# Editing a minibinder against a bacterial TetR/AcrR family transcriptional regulator

Target: MEDMKMPRREREKLRQRKEMLAAALGLFSEKGYHNVSMQEIAQKAEFAIGTLYKFFKNKEDLYKALMLEQADRFHDKLTKAIKEPDDEIEKLRNYARAKGELFRANVSMIRLYFAETRGASFNVMAGLDSEIRERYSRFLQTLASVFERGIRRKRFKKIADPYYLAIALDSLTNAFLFLWVEAPERHPYPEDPETILDILFKGLVEP

Starting binder: SEREAYIYMLENQRQQLSELITEFEKEEKKYKEKNSSDDDDDDDFDEDTLEAFKNFISAFKKARKLLEEEIEELKQ

All structures and changes in binding described here are computed predictions, not measurements.

## Y8Q + D46W + N55Y

Q: How does the starting binder respond to these edits?

A: The mutant brings a large predicted loss. Q8, in helix 1, no longer touches target R118, and W46, in the loop, cannot keep the aspartate's salt bridge to target K157. In helix 2, Y55 gains contact with target K202 and G203, apparently too little to compensate. The start remains the baseline.

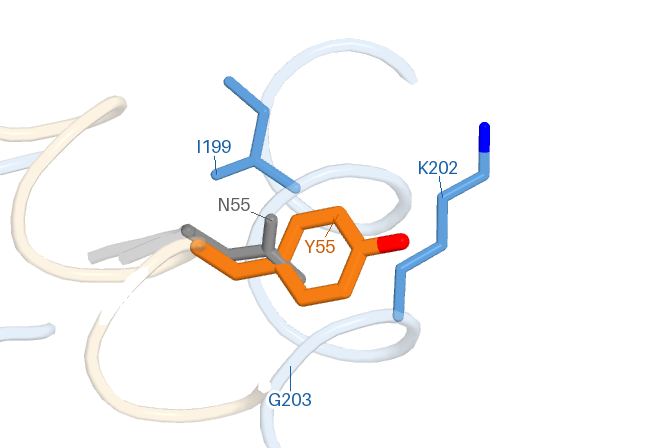
N55Y beside target I199, K202 and G203, with the old side chain gray, the new one orange and target residues blue. Dashes in these pictures mark polar contacts in a single prediction; only those that persist from model to model count as bonds in the text.

## L20Y + A59G + L67V

Q: What follows from enlarging one side chain and shrinking two?

A: The modelled interaction gets much weaker. In helix 1, Y20 keeps target I167 but trades A168 for S171. In helix 2, G59 and V67 only graze target L172 and L179, respectively. Thinner hydrophobic packing is a plausible cause, and glycine also tends to loosen helices.

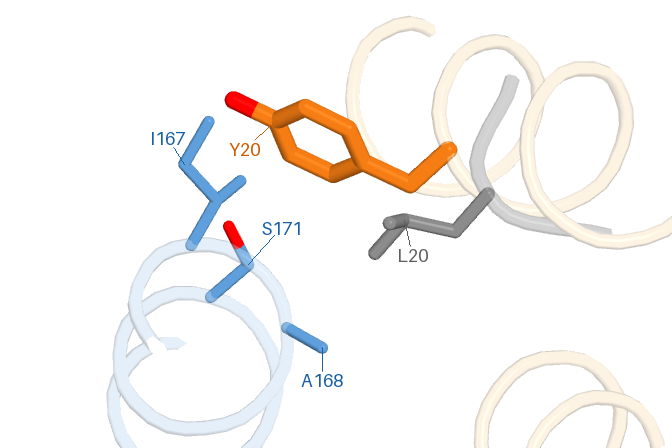
L20Y with target I167, A168 and S171.

## D48E + F60Y + E70A

Q: What do these helix 2 edits do?

A: Together they are predicted to be severely damaging. A70 gives up the glutamate's salt bridge to target R186 and hydrogen bond to H187, while E48 hardly reaches target K157. Y60 adds a hydrogen bond to the backbone of target A168. The lost polar contacts may matter, though no edit is isolated.

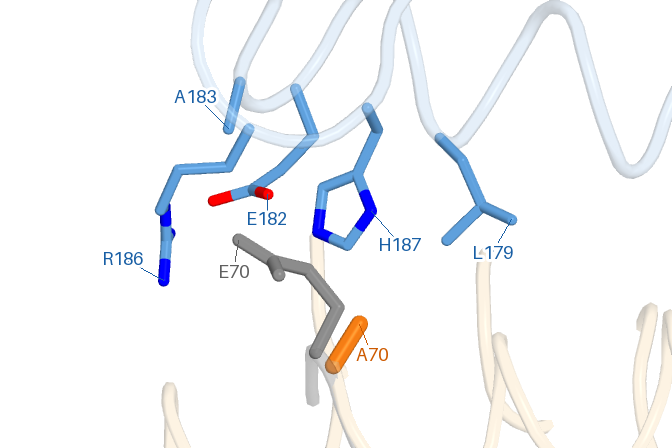
E70A with target L179, E182, R186 and H187.

## L20F + F60M + L74F

Q: Can these hydrophobic side chains be exchanged for others?

A: This combination is expected to reduce affinity sharply. Like tyrosine, F20 shifts from target A168 to S171, hinting that a ring fits poorly here. M60 only brushes target A168 and L172, and F74, late in helix 2, loses the leucine's contact with target E182.

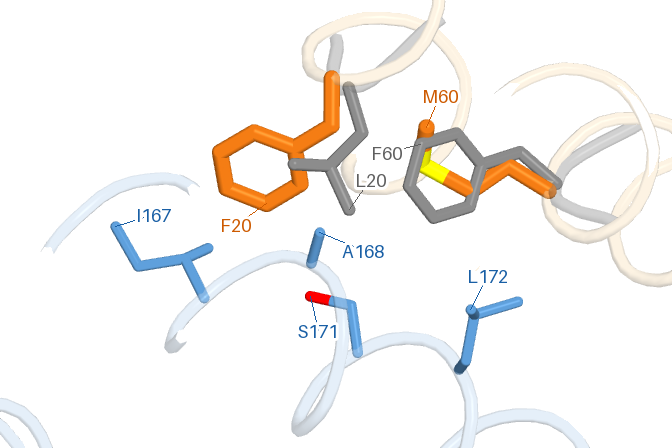
L20F and F60M with target I167, A168, S171 and L172.

## D48Q

Q: Does binder position 48 need its charge?

A: Removing it is predicted to be tolerated. Glutamine still lies against target K157, and adds contact with G203 and a hydrogen bond to the V205 backbone. These bring no clear benefit, so the baseline keeps aspartate.

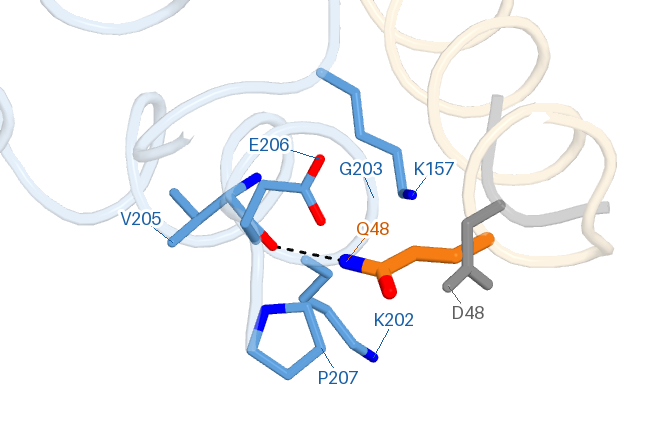
D48Q with target K157, G203 and V205.

## A5E

Q: How does glutamate fare near the start of helix 1?

A: It is predicted to destabilize the complex. E5 retains alanine's contact with target A115 and reaches R118, but forms no salt bridge. Holding an unpaired charge against the target may cost more than the extra contact returns. A5 stays.

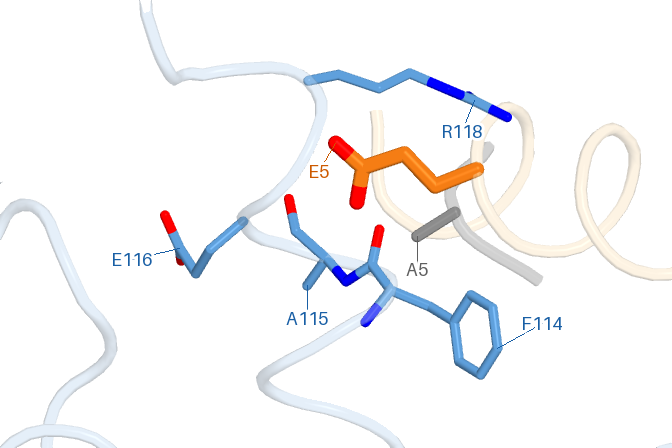
A5E with target A115 and R118.

## F56W

Q: What does a larger ring do in the middle of helix 2?

A: This edit is expected to enhance affinity. Tryptophan keeps phenylalanine's contacts with target I159, L165, A168 and L200, and adds a hydrogen bond to the L200 backbone. Its indole NH probably explains the advantage, supplying a donor that phenylalanine lacks while the ring still suits the hydrophobic pocket. F56W enters the baseline.

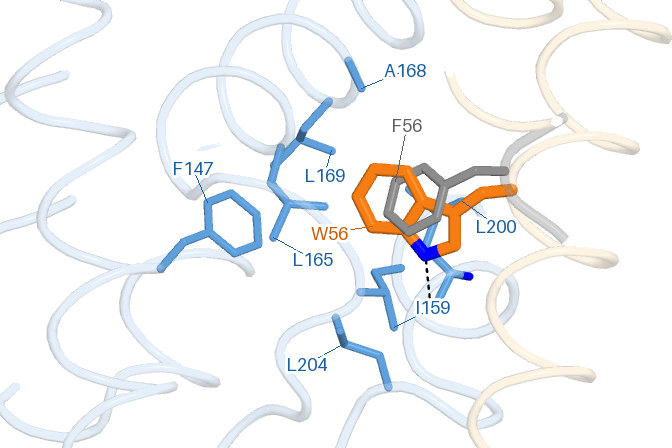
F56W among target I159, L165, A168 and L200.

## Y6W + M9Y + F60M

Q: What happens when helix 1 takes on more aromatic bulk and helix 2 less?

A: The result is a predicted gain. W6 gives up tyrosine's hydrogen bonds to the target backbone but spreads across target F114, F178, V181 and E182. Y9 adds target F178 to methionine's contact with F114, and M60 moves from target A168 to L172.

Broader packing on the target's phenylalanines may be responsible, although the credit cannot be divided. F60M also appeared in an earlier predicted loss, so a combined mutant says little about any one edit. All three are carried forward.

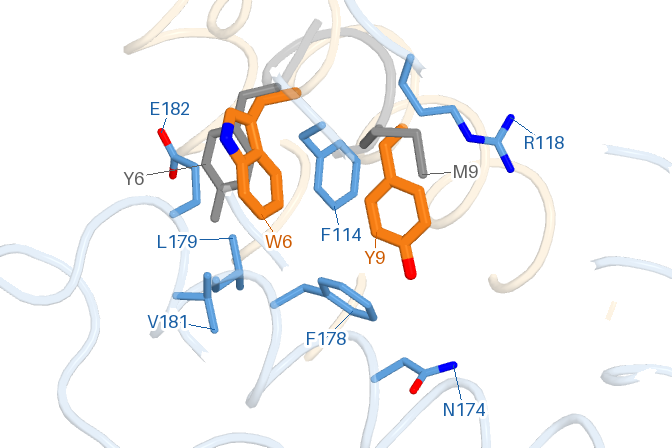
Y6W and M9Y with target F114, F178, V181 and E182.

## D46V + A52N + E70K

Q: What comes of removing one negative charge, reversing another and adding an amide?

A: The modelled interaction gets weaker. V46 loses the salt bridge to target K157. K70 pairs with target E182, which glutamate would repel, but now faces the like charge of R186 and loses the hydrogen bond to H187. N52, in helix 2, leaves target I159 and hydrogen-bonds to the backbone of L200 and K202. The new pairings seem not to repay the old, and the baseline stands.

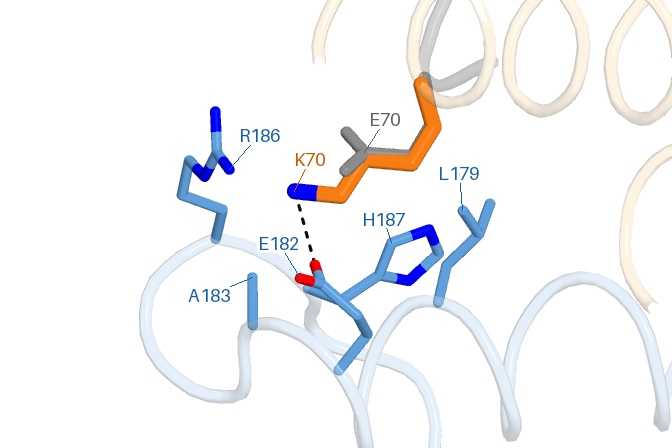
E70K with target E182, R186 and H187.

## Q16N + F24M + T49G

Q: What is the effect of trimming side chains in both helices?

A: A loss is predicted. In helix 1, the shorter N16 loses target I167 and the hydrogen bond to S171. M24 stays with target Y164 but abandons A160, L165 and A168. Position 49 has little target contact before or after, though glycine could loosen helix 2. Reduced reach and coverage are plausible causes.

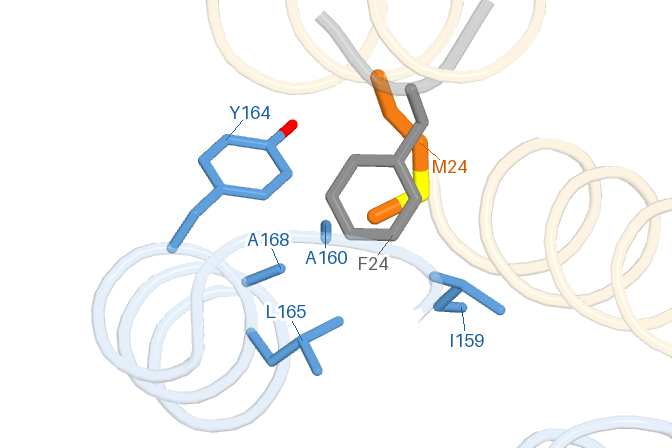
F24M with target A160, Y164, L165 and A168.

## F53M

Q: Does binder position 53 need a ring?

A: Methionine is predicted to be tolerated. It rests against target I159 as phenylalanine does, suggesting that a flexible hydrophobic chain is enough at this spot on helix 2. The baseline keeps F53.

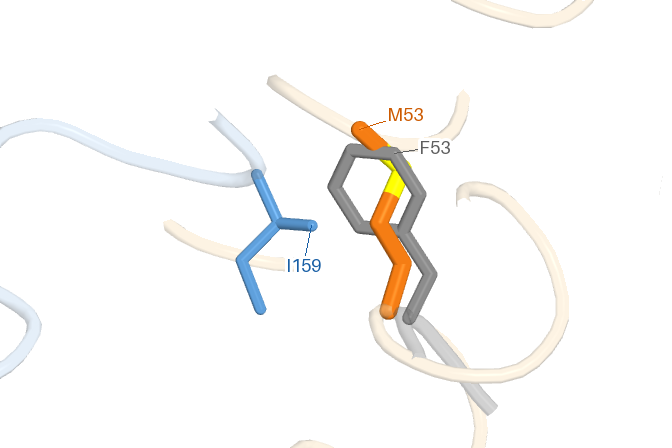
F53M beside target I159.

## A59E

Q: How does glutamate fare in the middle of helix 2?

A: Predicted affinity is essentially unchanged. E59 keeps target L172 and extends to I199 and L200, perhaps packing through its methylene groups while its charge stays exposed. Binder N55 meanwhile loses a hydrogen bond to the backbone of target K202. The edit is not kept.

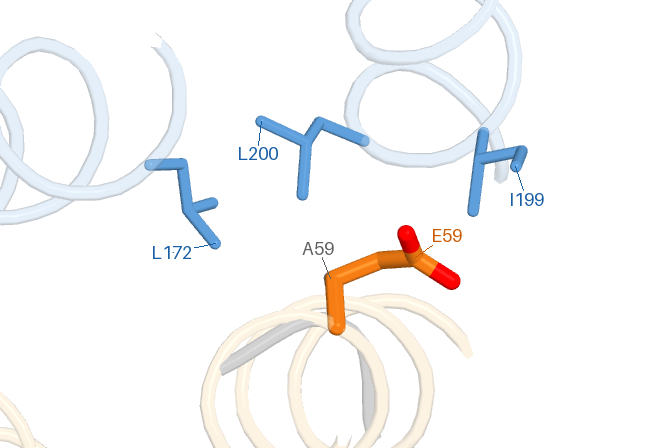
A59E with target L172, I199 and L200.

## Y9M

Q: What if binder position 9 returns to methionine?

A: The modelled interaction holds about steady. Both side chains touch target F114 and F178. This suggests that the earlier predicted gain owes more to Y6W, F60M or both than to M9Y. The baseline retains Y9.

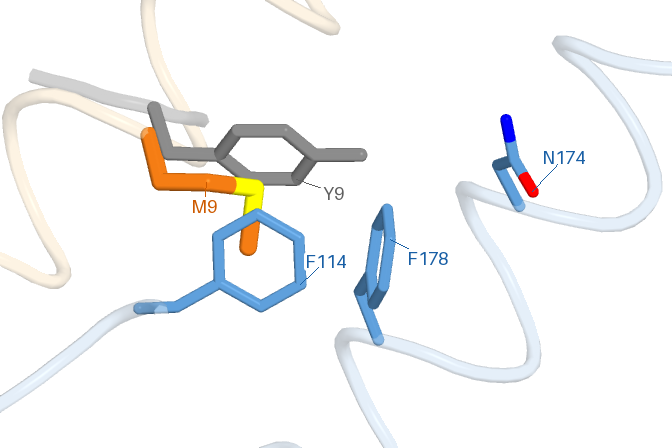
Y9M with target F114 and F178.

## L67V

Q: What does this helix 2 edit do on its own?

A: It is predicted to be tolerated, even though valine only skims target A175 and L179, which leucine packs against. L20Y and A59G therefore become likelier causes of the earlier large predicted loss, although the baseline has changed since. L67 stays.

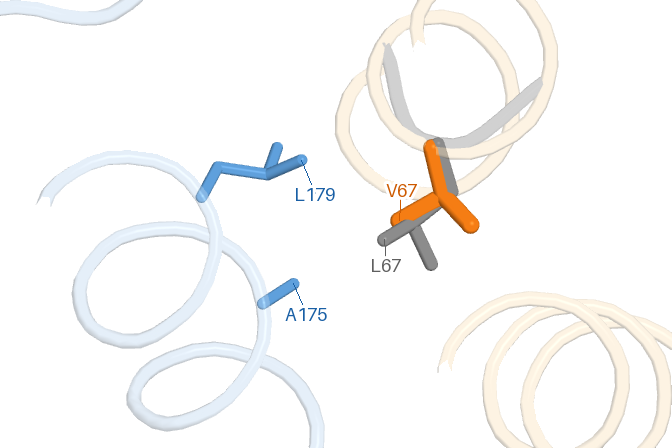
L67V with target A175 and L179.

## N55Q

Q: Does the length of this amide matter?

A: Neither a gain nor a loss is predicted. Asparagine hydrogen-bonds to the backbone of target I199 and K202, whereas glutamine simply packs against those residues. The bonds appear replaceable, but the baseline keeps N55.

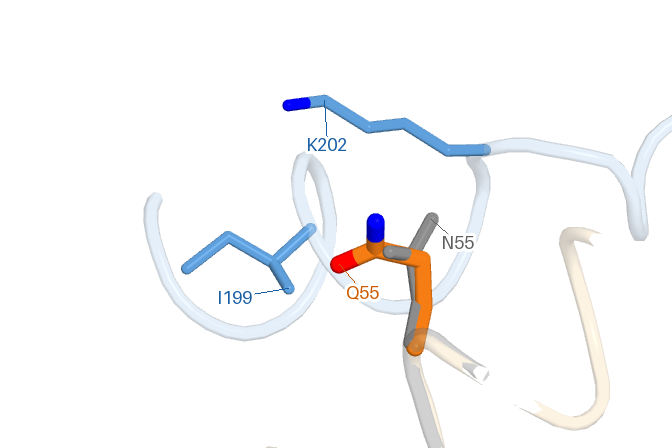
N55Q with target I199 and K202.

## L17F + E51V + A59V

Q: What does more hydrophobic surface on both helices do?

A: The edits are predicted to be neutral overall. In helix 1, F17 meets target S171, L172 and A175, where leucine only grazed S171. In helix 2, V51 adds target G203 to K202, and V59 adds target I199 and L200 to L172. Binder L10 loses target L179, and binder N55 a backbone hydrogen bond, so the changes may cancel. None is kept.

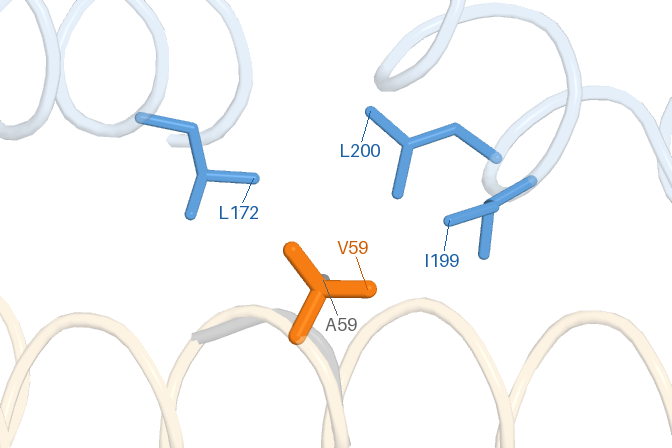
A59V with target L172, I199 and L200.

## The best design

The best design carries Y6W + M9Y + F56W + F60M. It is predicted to bind more strongly than the start, with a confidently modelled interface.

Final binder: SEREAWIYYLENQRQQLSELITEFEKEEKKYKEKNSSDDDDDDDFDEDTLEAFKNWISAMKKARKLLEEEIEELKQ

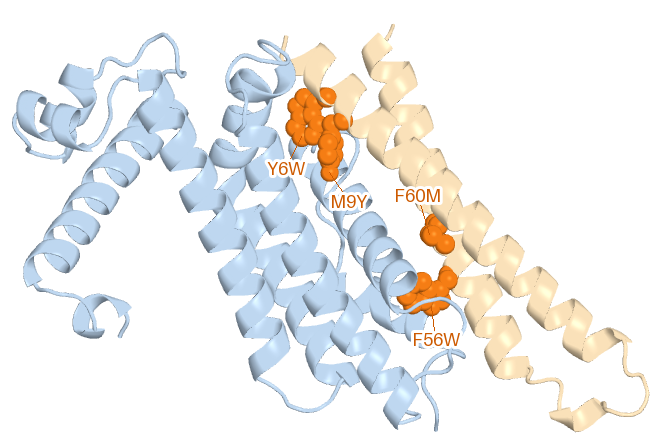
The whole final complex, with the target pale blue, the binder pale orange and side chains that differ from the start as orange spheres.

## What this target wants from a binder

The predictions favor broad hydrophobic packing from both helices. The clearest preference is binder W56, which fills the pocket around target I159, L165, A168 and L200 and donates a backbone hydrogen bond. Binder W6, over target F114 and F178, and M60, against target L172, have support only as part of a combination. Tyrosine and methionine serve about equally at binder position 9.

Combined mutants also suggest keeping binder L20 against target I167 and A168, the F24 ring over target Y164 and L165, and Q16 within reach of target S171. They favor acidic side chains at binder positions 46 and 70, facing target K157 and R186, respectively.

Binder positions 48, 53, 55, 59 and 67 accept the single edits tried, with no predicted gain. The predictions argue against glutamate at binder position 5 and, less directly, against rings at 20, glycine at 49 or 59, and giving up the salt bridges at 46 and 70.